# Mutating a minibinder against a plant RWD domain protein

The target is an RWD domain-containing protein from a flowering plant (Mesangiospermae), possibly a single domain of it. The binder is a 93-residue minibinder.

Target sequence: MIDYAQEQEMEIEALQAILMDEFEEIDASDSGLNTSNRCFQITISPQEEDDEETSKVLLALVFAHTEKYPDEPPLLHVKSLKGISLEHLQALKQKLEEEASENLGMAMIYTLISSAKEWLDETFRQVVVEEVVETTKDDVR

Starting binder: SLNLTEEEKEEIEQLLYQLVEILREVEENGEVTEEQKEEVKELMEEVIEKIDDWDIRKYLNRVDNILMNSDDYEEIVRYIRIFIYFTMVMLYQ

Structure prediction before any mutation:
């Protein structure tokens, strides 16, 4: 039988070790979550090589474990640190909540982080293609 | 992104199994040999080649530093266990 608290602590330890400065524990009062549980924030940019100063967008993903996580979804909150509209935040939160429900039974926070990063990359990808598209429009085989 | 075939997942699982066996030997003996440190490094590098993840690559650099500079086998085991745990989470997402 899996001890929920032990599973949750292992995940926190692993996230801290892997993500370092992008992962931090925050006060529940700053979390945007209505919980007495420990709350954490992950800073996410769209490209793996970007840092905070060079990125045009920056996301904070906030989570807290629930009592029976990972058999229940975590509590999630998303907020813009830089350049993300409320409409985009709402879309991302809905996507992440759907994905949390699809990943029950196993630790899922890194999966959600990865999904958010990929979504940011796709959603905020710089458009370089318009000049190339006009050129390829003339080069139809 | 983790778009792995079943064959690739099985290959990674075999590498992780070998890491687990080394950890058992280290814990049983209460020490880690230089030979075991080299074997761990090689196995982790093979896993990283199959998983394209920036955070794991940065973590492997820290593991390399611990393997080079520490004789505390419990610390070494902890770092390797985190690597195994995280890799398993990624395989089954």

The site is a largely helical patch of the target, where M10, A14, A17, I18, L19, M106, A107 and Y110 offer nonpolar surface, with the acidic E11, E13 and E48 nearby. The binder meets it mainly through helices 3 and 4.

All structures and binding effects here are computed by a model, not measured. Each step mutates the baseline, the best design so far, and is compared with it.

## Step 1: Y59H

Binder Y59, in helix 3, rests against target A17 and I18. With histidine here, the design scores far below the baseline. H59 keeps only the I18 contact, and binder W54 and I82 also lose contacts. The smaller, more polar ring probably covers this nonpolar patch poorly.

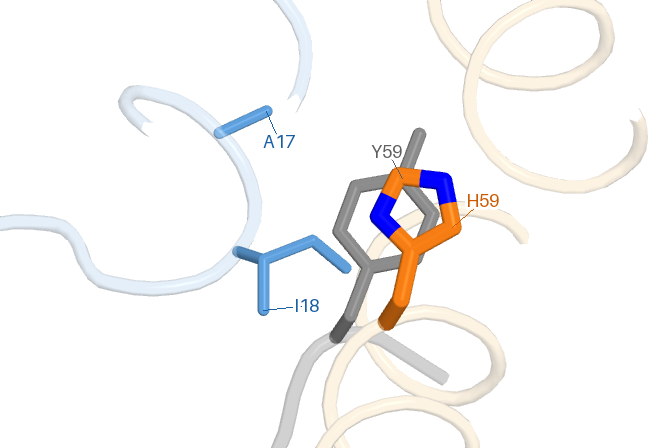
Y59H, with the old side chain in gray, the new one in orange, and target A17 and I18 in blue. Here and below, any dashes link polar atoms that lie close in one sampled model; the text goes by what most predictions agree on, which may be fewer bonds.

## Step 2: D55S

Binder D55, also in helix 3, touches target I18, L19 and Y110 and hydrogen-bonds to Y110. The serine variant is expected to be a weaker binder. S55 only grazes these residues, which suggests that it is too short to replace aspartate.

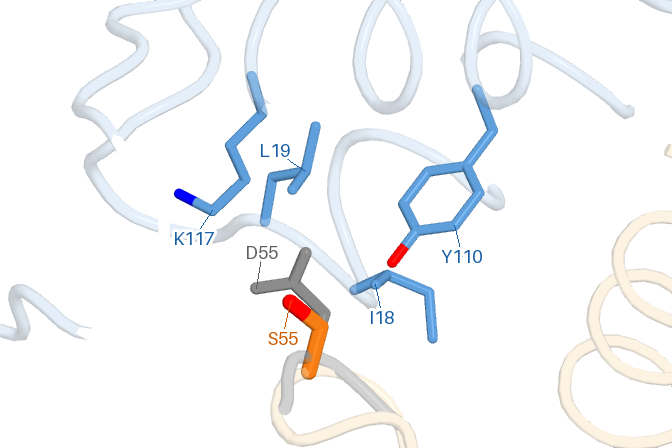
D55S beside target I18, L19, Y110 and K117.

## Step 3: W54Y

Binder W54, early in helix 3, lies against E48 in a target loop and hydrogen-bonds to its backbone. Tyrosine scores above the baseline and is carried forward. Y54 touches E48 without that bond. Binder K58 gains a salt bridge to E48 and binder Y59 reaches target L19, while binder D53 and D55 lose their hydrogen bonds to target Y110. The benefit may come from this rearrangement around the smaller ring.

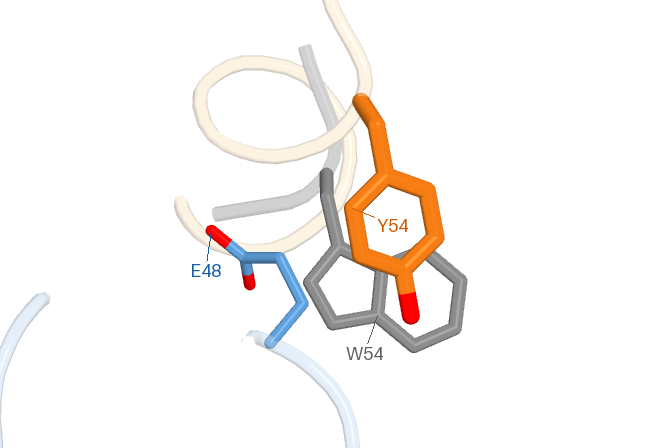
W54Y near target E48, with the old binder overlaid on the new pose.

## Step 4: M90I

Binder M90, in helix 4, contacts target Y110. Isoleucine gives what is expected to be a stronger binder, and it joins the baseline. I90 still meets Y110, and its stiffer, branched side chain may sit better against the ring. Elsewhere, binder D55 gains a salt bridge to target K117, and binder Q93 loses its hydrogen bond to target T111.

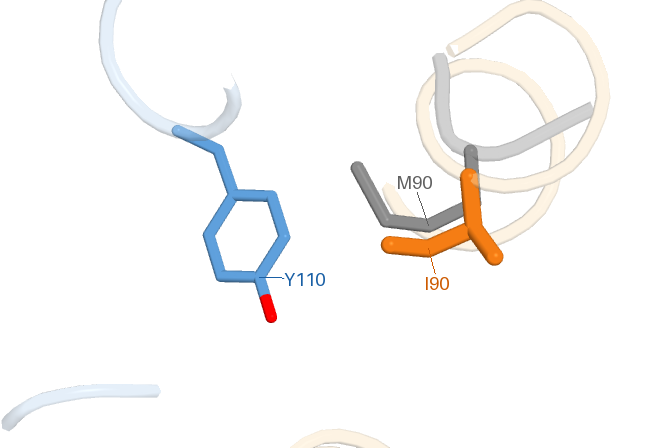
M90I next to target Y110.

## Step 5: I82V

Binder I82, in helix 4, covers target E13, A14 and A17. Shortening it to valine drops the score far below the baseline. V82 trades A17 for target I18 and the binder shifts, losing the salt bridge to target K117 and the contacts of its Y59 with target L19 and Y110. Isoleucine's extra carbon apparently helps seat the binder.

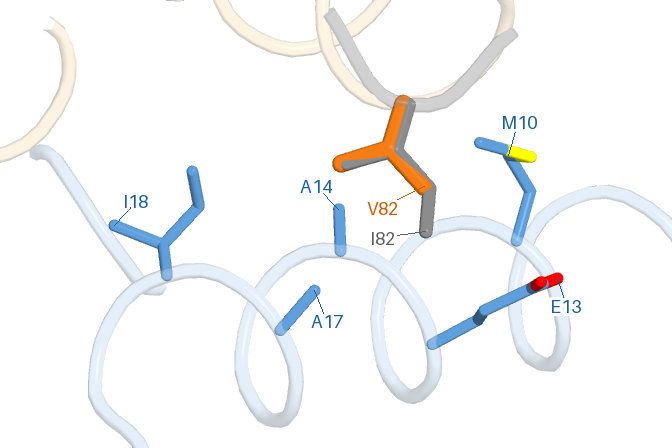
I82V among target M10, E13, A14, A17 and I18.

## Step 6: R62N

In the baseline, binder R62 in helix 3 hydrogen-bonds to the backbone of target I18 and leans on target M20. Asparagine scores about the same, so arginine stays. N62 makes both contacts, suggesting that the positive charge is dispensable.

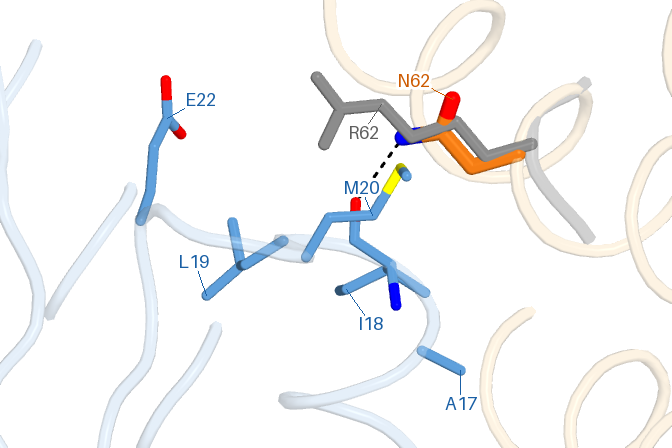
R62N with target A17, I18, L19, M20 and E22.

## Step 7: E46Q, I56V and Y85F

Binder E46, in helix 2, has no lasting target contact, and binder I56, in helix 3, only brushes target Y110. Binder Y85, in helix 4, lies on target M10, E11 and A14. The triple mutant scores above the baseline and replaces it. Q46 and V56 behave like their predecessors, whereas F85 adds target A107, and binder Q93 touches target T111 again. Losing the hydroxyl may suit this mostly nonpolar spot, but no single mutation can be credited.

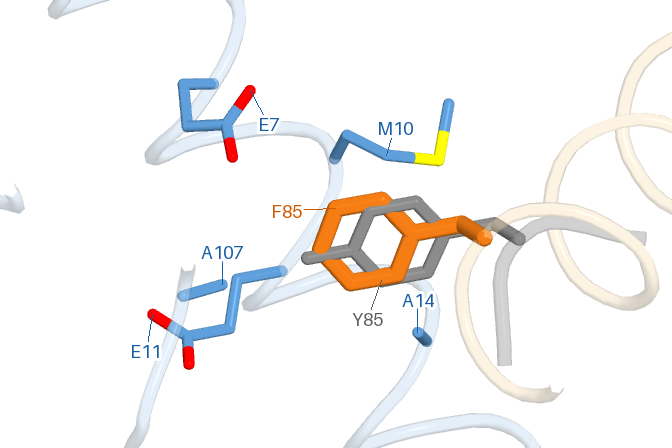
Y85F among target E7, M10, E11, A14 and A107.

## Step 8: F85M

Binder F85 spans target M10, E11, A14 and A107. The methionine variant is expected to be a much weaker binder. M85 retains only M10, and binder I82 loses target A17. A thin, flexible chain seems unable to fill the space that a broad ring occupies.

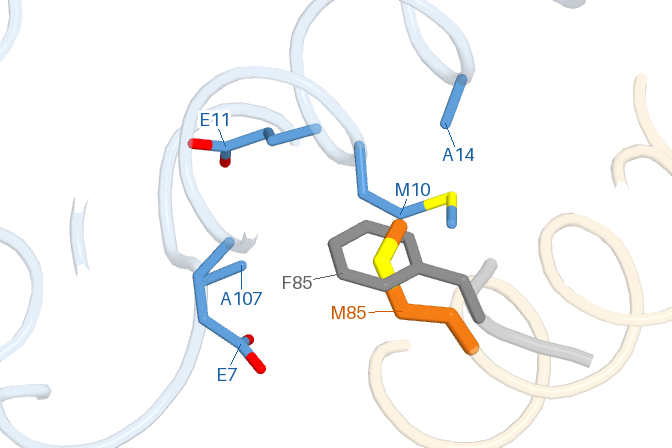
F85M with target E7, M10, E11, A14 and A107.

## Step 9: D55H

Binder D55 now forms a salt bridge with target K117. Histidine leaves the score essentially unchanged and is not adopted. H55 rests against target Q47 and K117, and this packing may offset the lost charge pair.

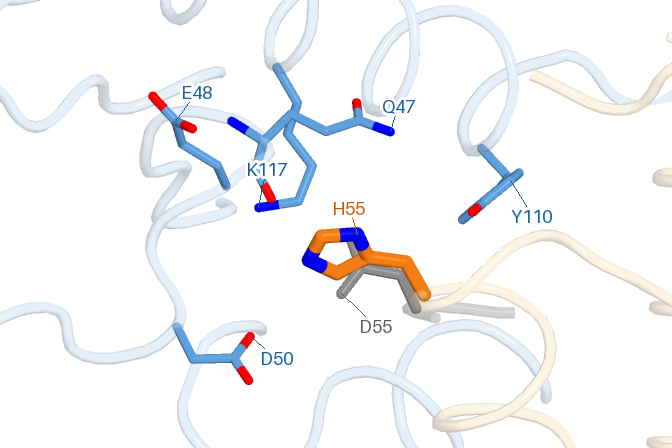
D55H near target Q47, E48, D50, Y110 and K117.

## Step 10: T33S, E49D and D55E

Binder T33, in a loop, and E49, in helix 2, make no consistent contact with the target, while binder D55 pairs with target K117. Together the mutations score about level with the baseline, and none is kept. S33 and D49 remain outside the interface. E55 preserves the salt bridge and adds packing but approaches the like-charged target E48, so the effects may cancel.

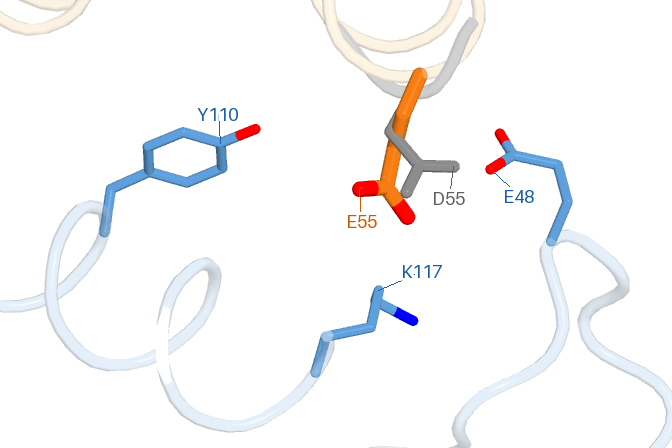
D55E with target E48, Y110 and K117.

## Step 11: R62S

Binder R62 engages the target's I18 backbone and M20. Serine scores below the baseline. S62 loses the hydrogen bond and scarcely reaches M20. Since neutral asparagine is tolerated, the likely cause is insufficient length and not the lost charge.

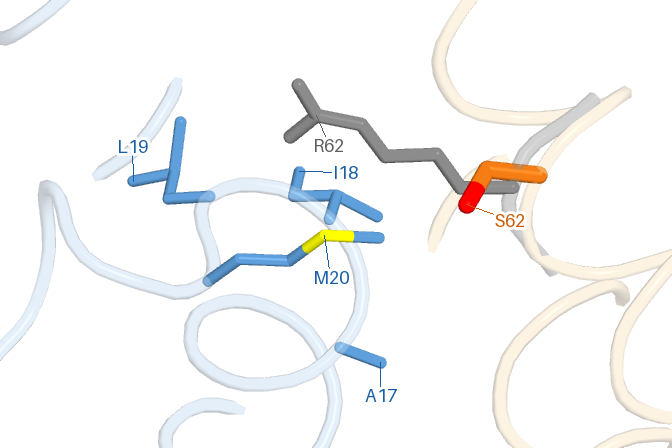
R62S beside target A17, I18, L19 and M20.

## Step 12: M88V

Binder M88, in helix 4, makes only glancing contact with target M106. Valine makes no appreciable difference to the score, and methionine remains. V88 is equally marginal, so this position probably contributes little.

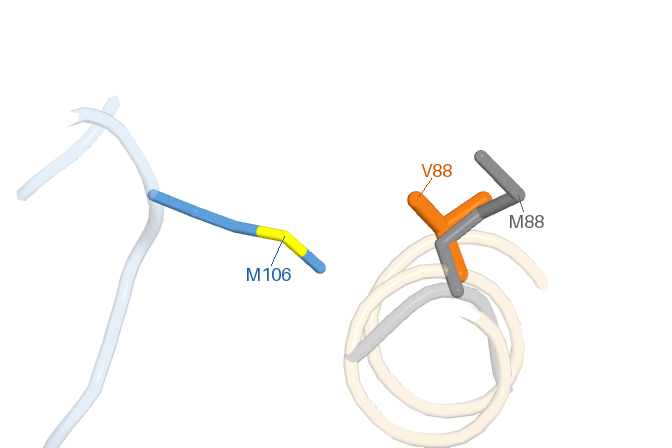
M88V near target M106.

## Step 13: V40S, Y59D and I82V

Binder V40, in helix 2, has no stable target contact. Binder Y59 touches target I18, L19 and Y110, and binder I82 now touches target M10, E13, A14 and A17. The combination scores far below the baseline. D59 gains a hydrogen bond to Y110 but loses L19, V82 loses E13 and A17, and S40 stays off the interface. Reduced packing is a plausible cause, and I82V alone is costly in step 5, but the three effects cannot be separated here.

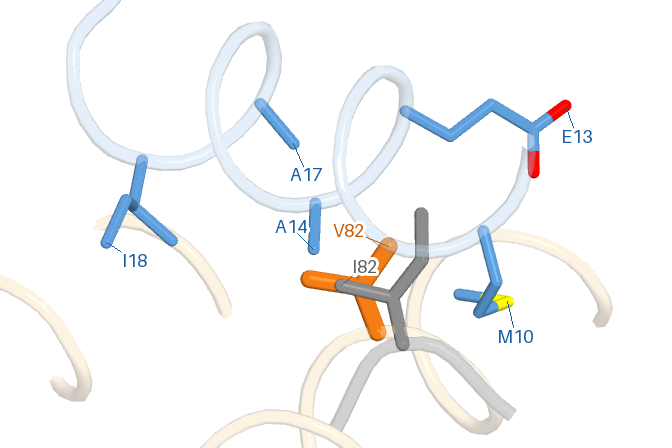
I82V with target M10, E13, A14, A17 and I18.

## Step 14: V56L

Binder V56 only skims target Y110. With leucine, the design is expected to be a far weaker binder. L56 makes no lasting target contact. Binder D53 gains contacts with Y110, but binder Y59 loses target L19 and Y110, and binder D55 swaps its salt bridge for contact with target I18. Valine and isoleucine both branch next to the backbone, and leucine's different shape may disturb how helix 3 sits.

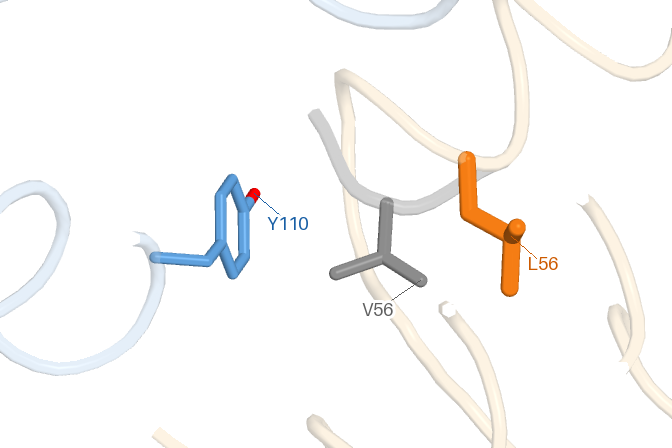
V56L near target Y110.

## Step 15: Y54R

By this stage, binder Y54 no longer contacts the target consistently. Arginine scores on a par with the baseline and is set aside. R54 lightly brushes target Q47 and D50. Binder D55 loses its salt bridge to target K117, which suggests that this pair is not essential.

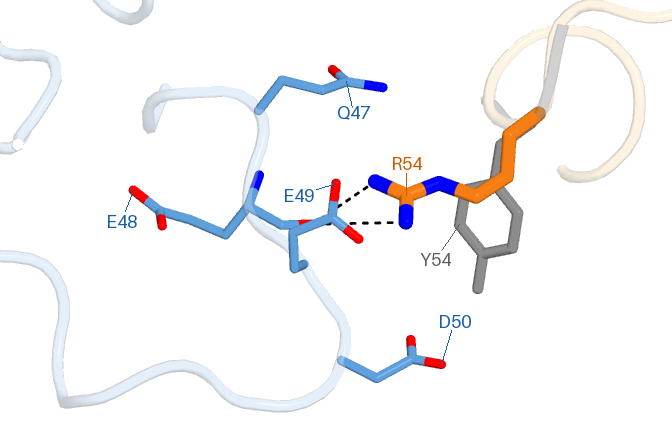
Y54R beside target Q47, E48, E49 and D50.

## Step 16: F85W

Binder F85 sits on target M10, E11, A14 and A107. The score holds roughly steady with tryptophan, so phenylalanine stays. W85 reaches the same residues, implying that the site accepts a larger ring without rewarding it.

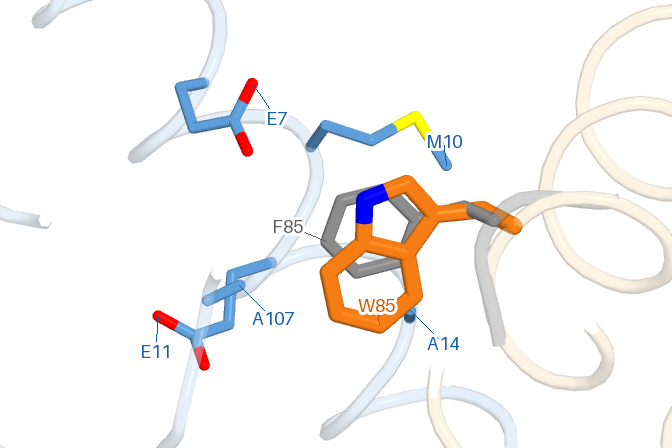
F85W among target E7, M10, E11, A14 and A107.

## Step 17: Y92K

Binder Y92, at the end of helix 4, lies against target M106. The lysine variant is expected to bind about equally well and is not taken forward. K92 also contacts M106, probably using its hydrocarbon stem in place of the ring.

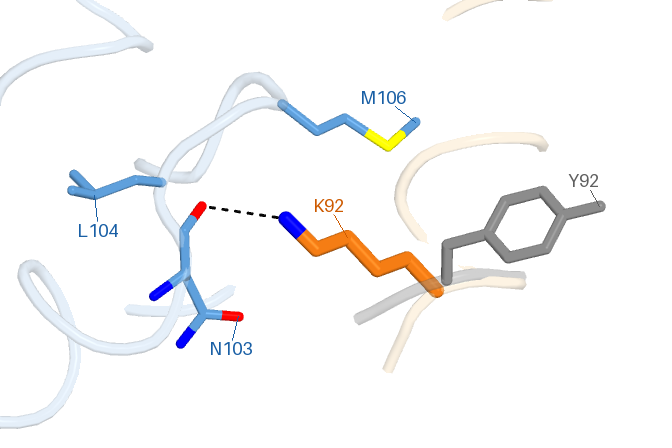
Y92K near target N103, L104 and M106.

## Step 18: D55E

Binder D55, the salt-bridge partner of target K117, becomes glutamate, this time alone. The variant scores much like the baseline, which is retained. E55 keeps the bridge and lies against K117, and binder R78 gains contact with target E13. The contacts do not explain why these additions bring no gain.

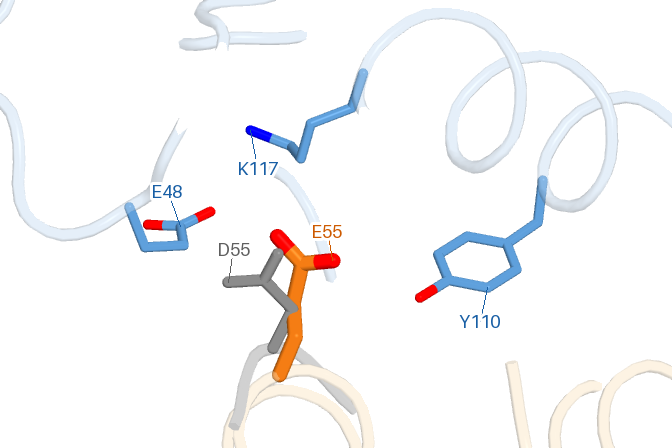
D55E beside target E48, Y110 and K117.

## The final design

The best design is the one from step 7. It carries E46Q, W54Y, I56V, Y85F and M90I and scores far above the starting binder, with a confidently predicted interface.

Final binder: SLNLTEEEKEEIEQLLYQLVEILREVEENGEVTEEQKEEVKELMEQVIEKIDDYDVRKYLNRVDNILMNSDDYEEIVRYIRIFIFFTMVILYQ

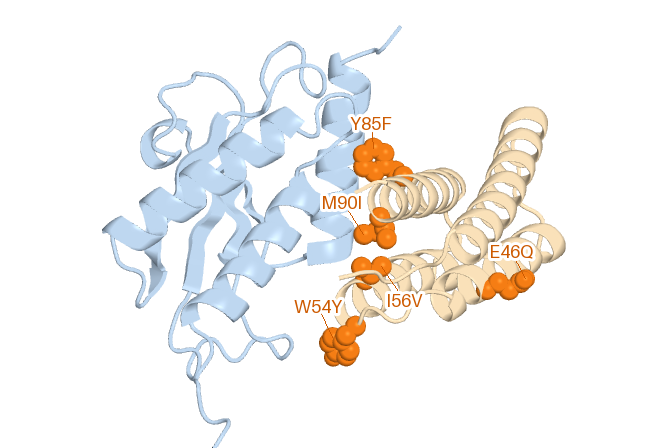
The final complex, with the target in pale blue, the binder in pale orange and the side chains that differ from the start as orange spheres.

## What this target wants from a binder

The predictions favor a closely fitted nonpolar face on binder helix 4. Position 82 prefers isoleucine over target A14 and A17, and position 85 needs an aromatic ring between target M10 and A107. Isoleucine is preferred to methionine at 90, against target Y110. Binder F86 and V89 extend this face but are not varied.

On binder helix 3, the predictions favor tyrosine at 59, across target I18, L19 and Y110. Position 62 calls for a hydrogen-bond donor long enough to reach the target's I18 backbone, such as arginine or asparagine. Tyrosine is preferred to tryptophan at 54, where arginine serves about as well as tyrosine. Position 55 accepts aspartate, glutamate or histidine, and 88 and 92 tolerate the mutations tried.

The changes to avoid are those predicted to weaken binding: serine at 55 or 62, histidine at 59, valine at 82, methionine at 85, and leucine at 56, a position that matters despite having almost no target contact.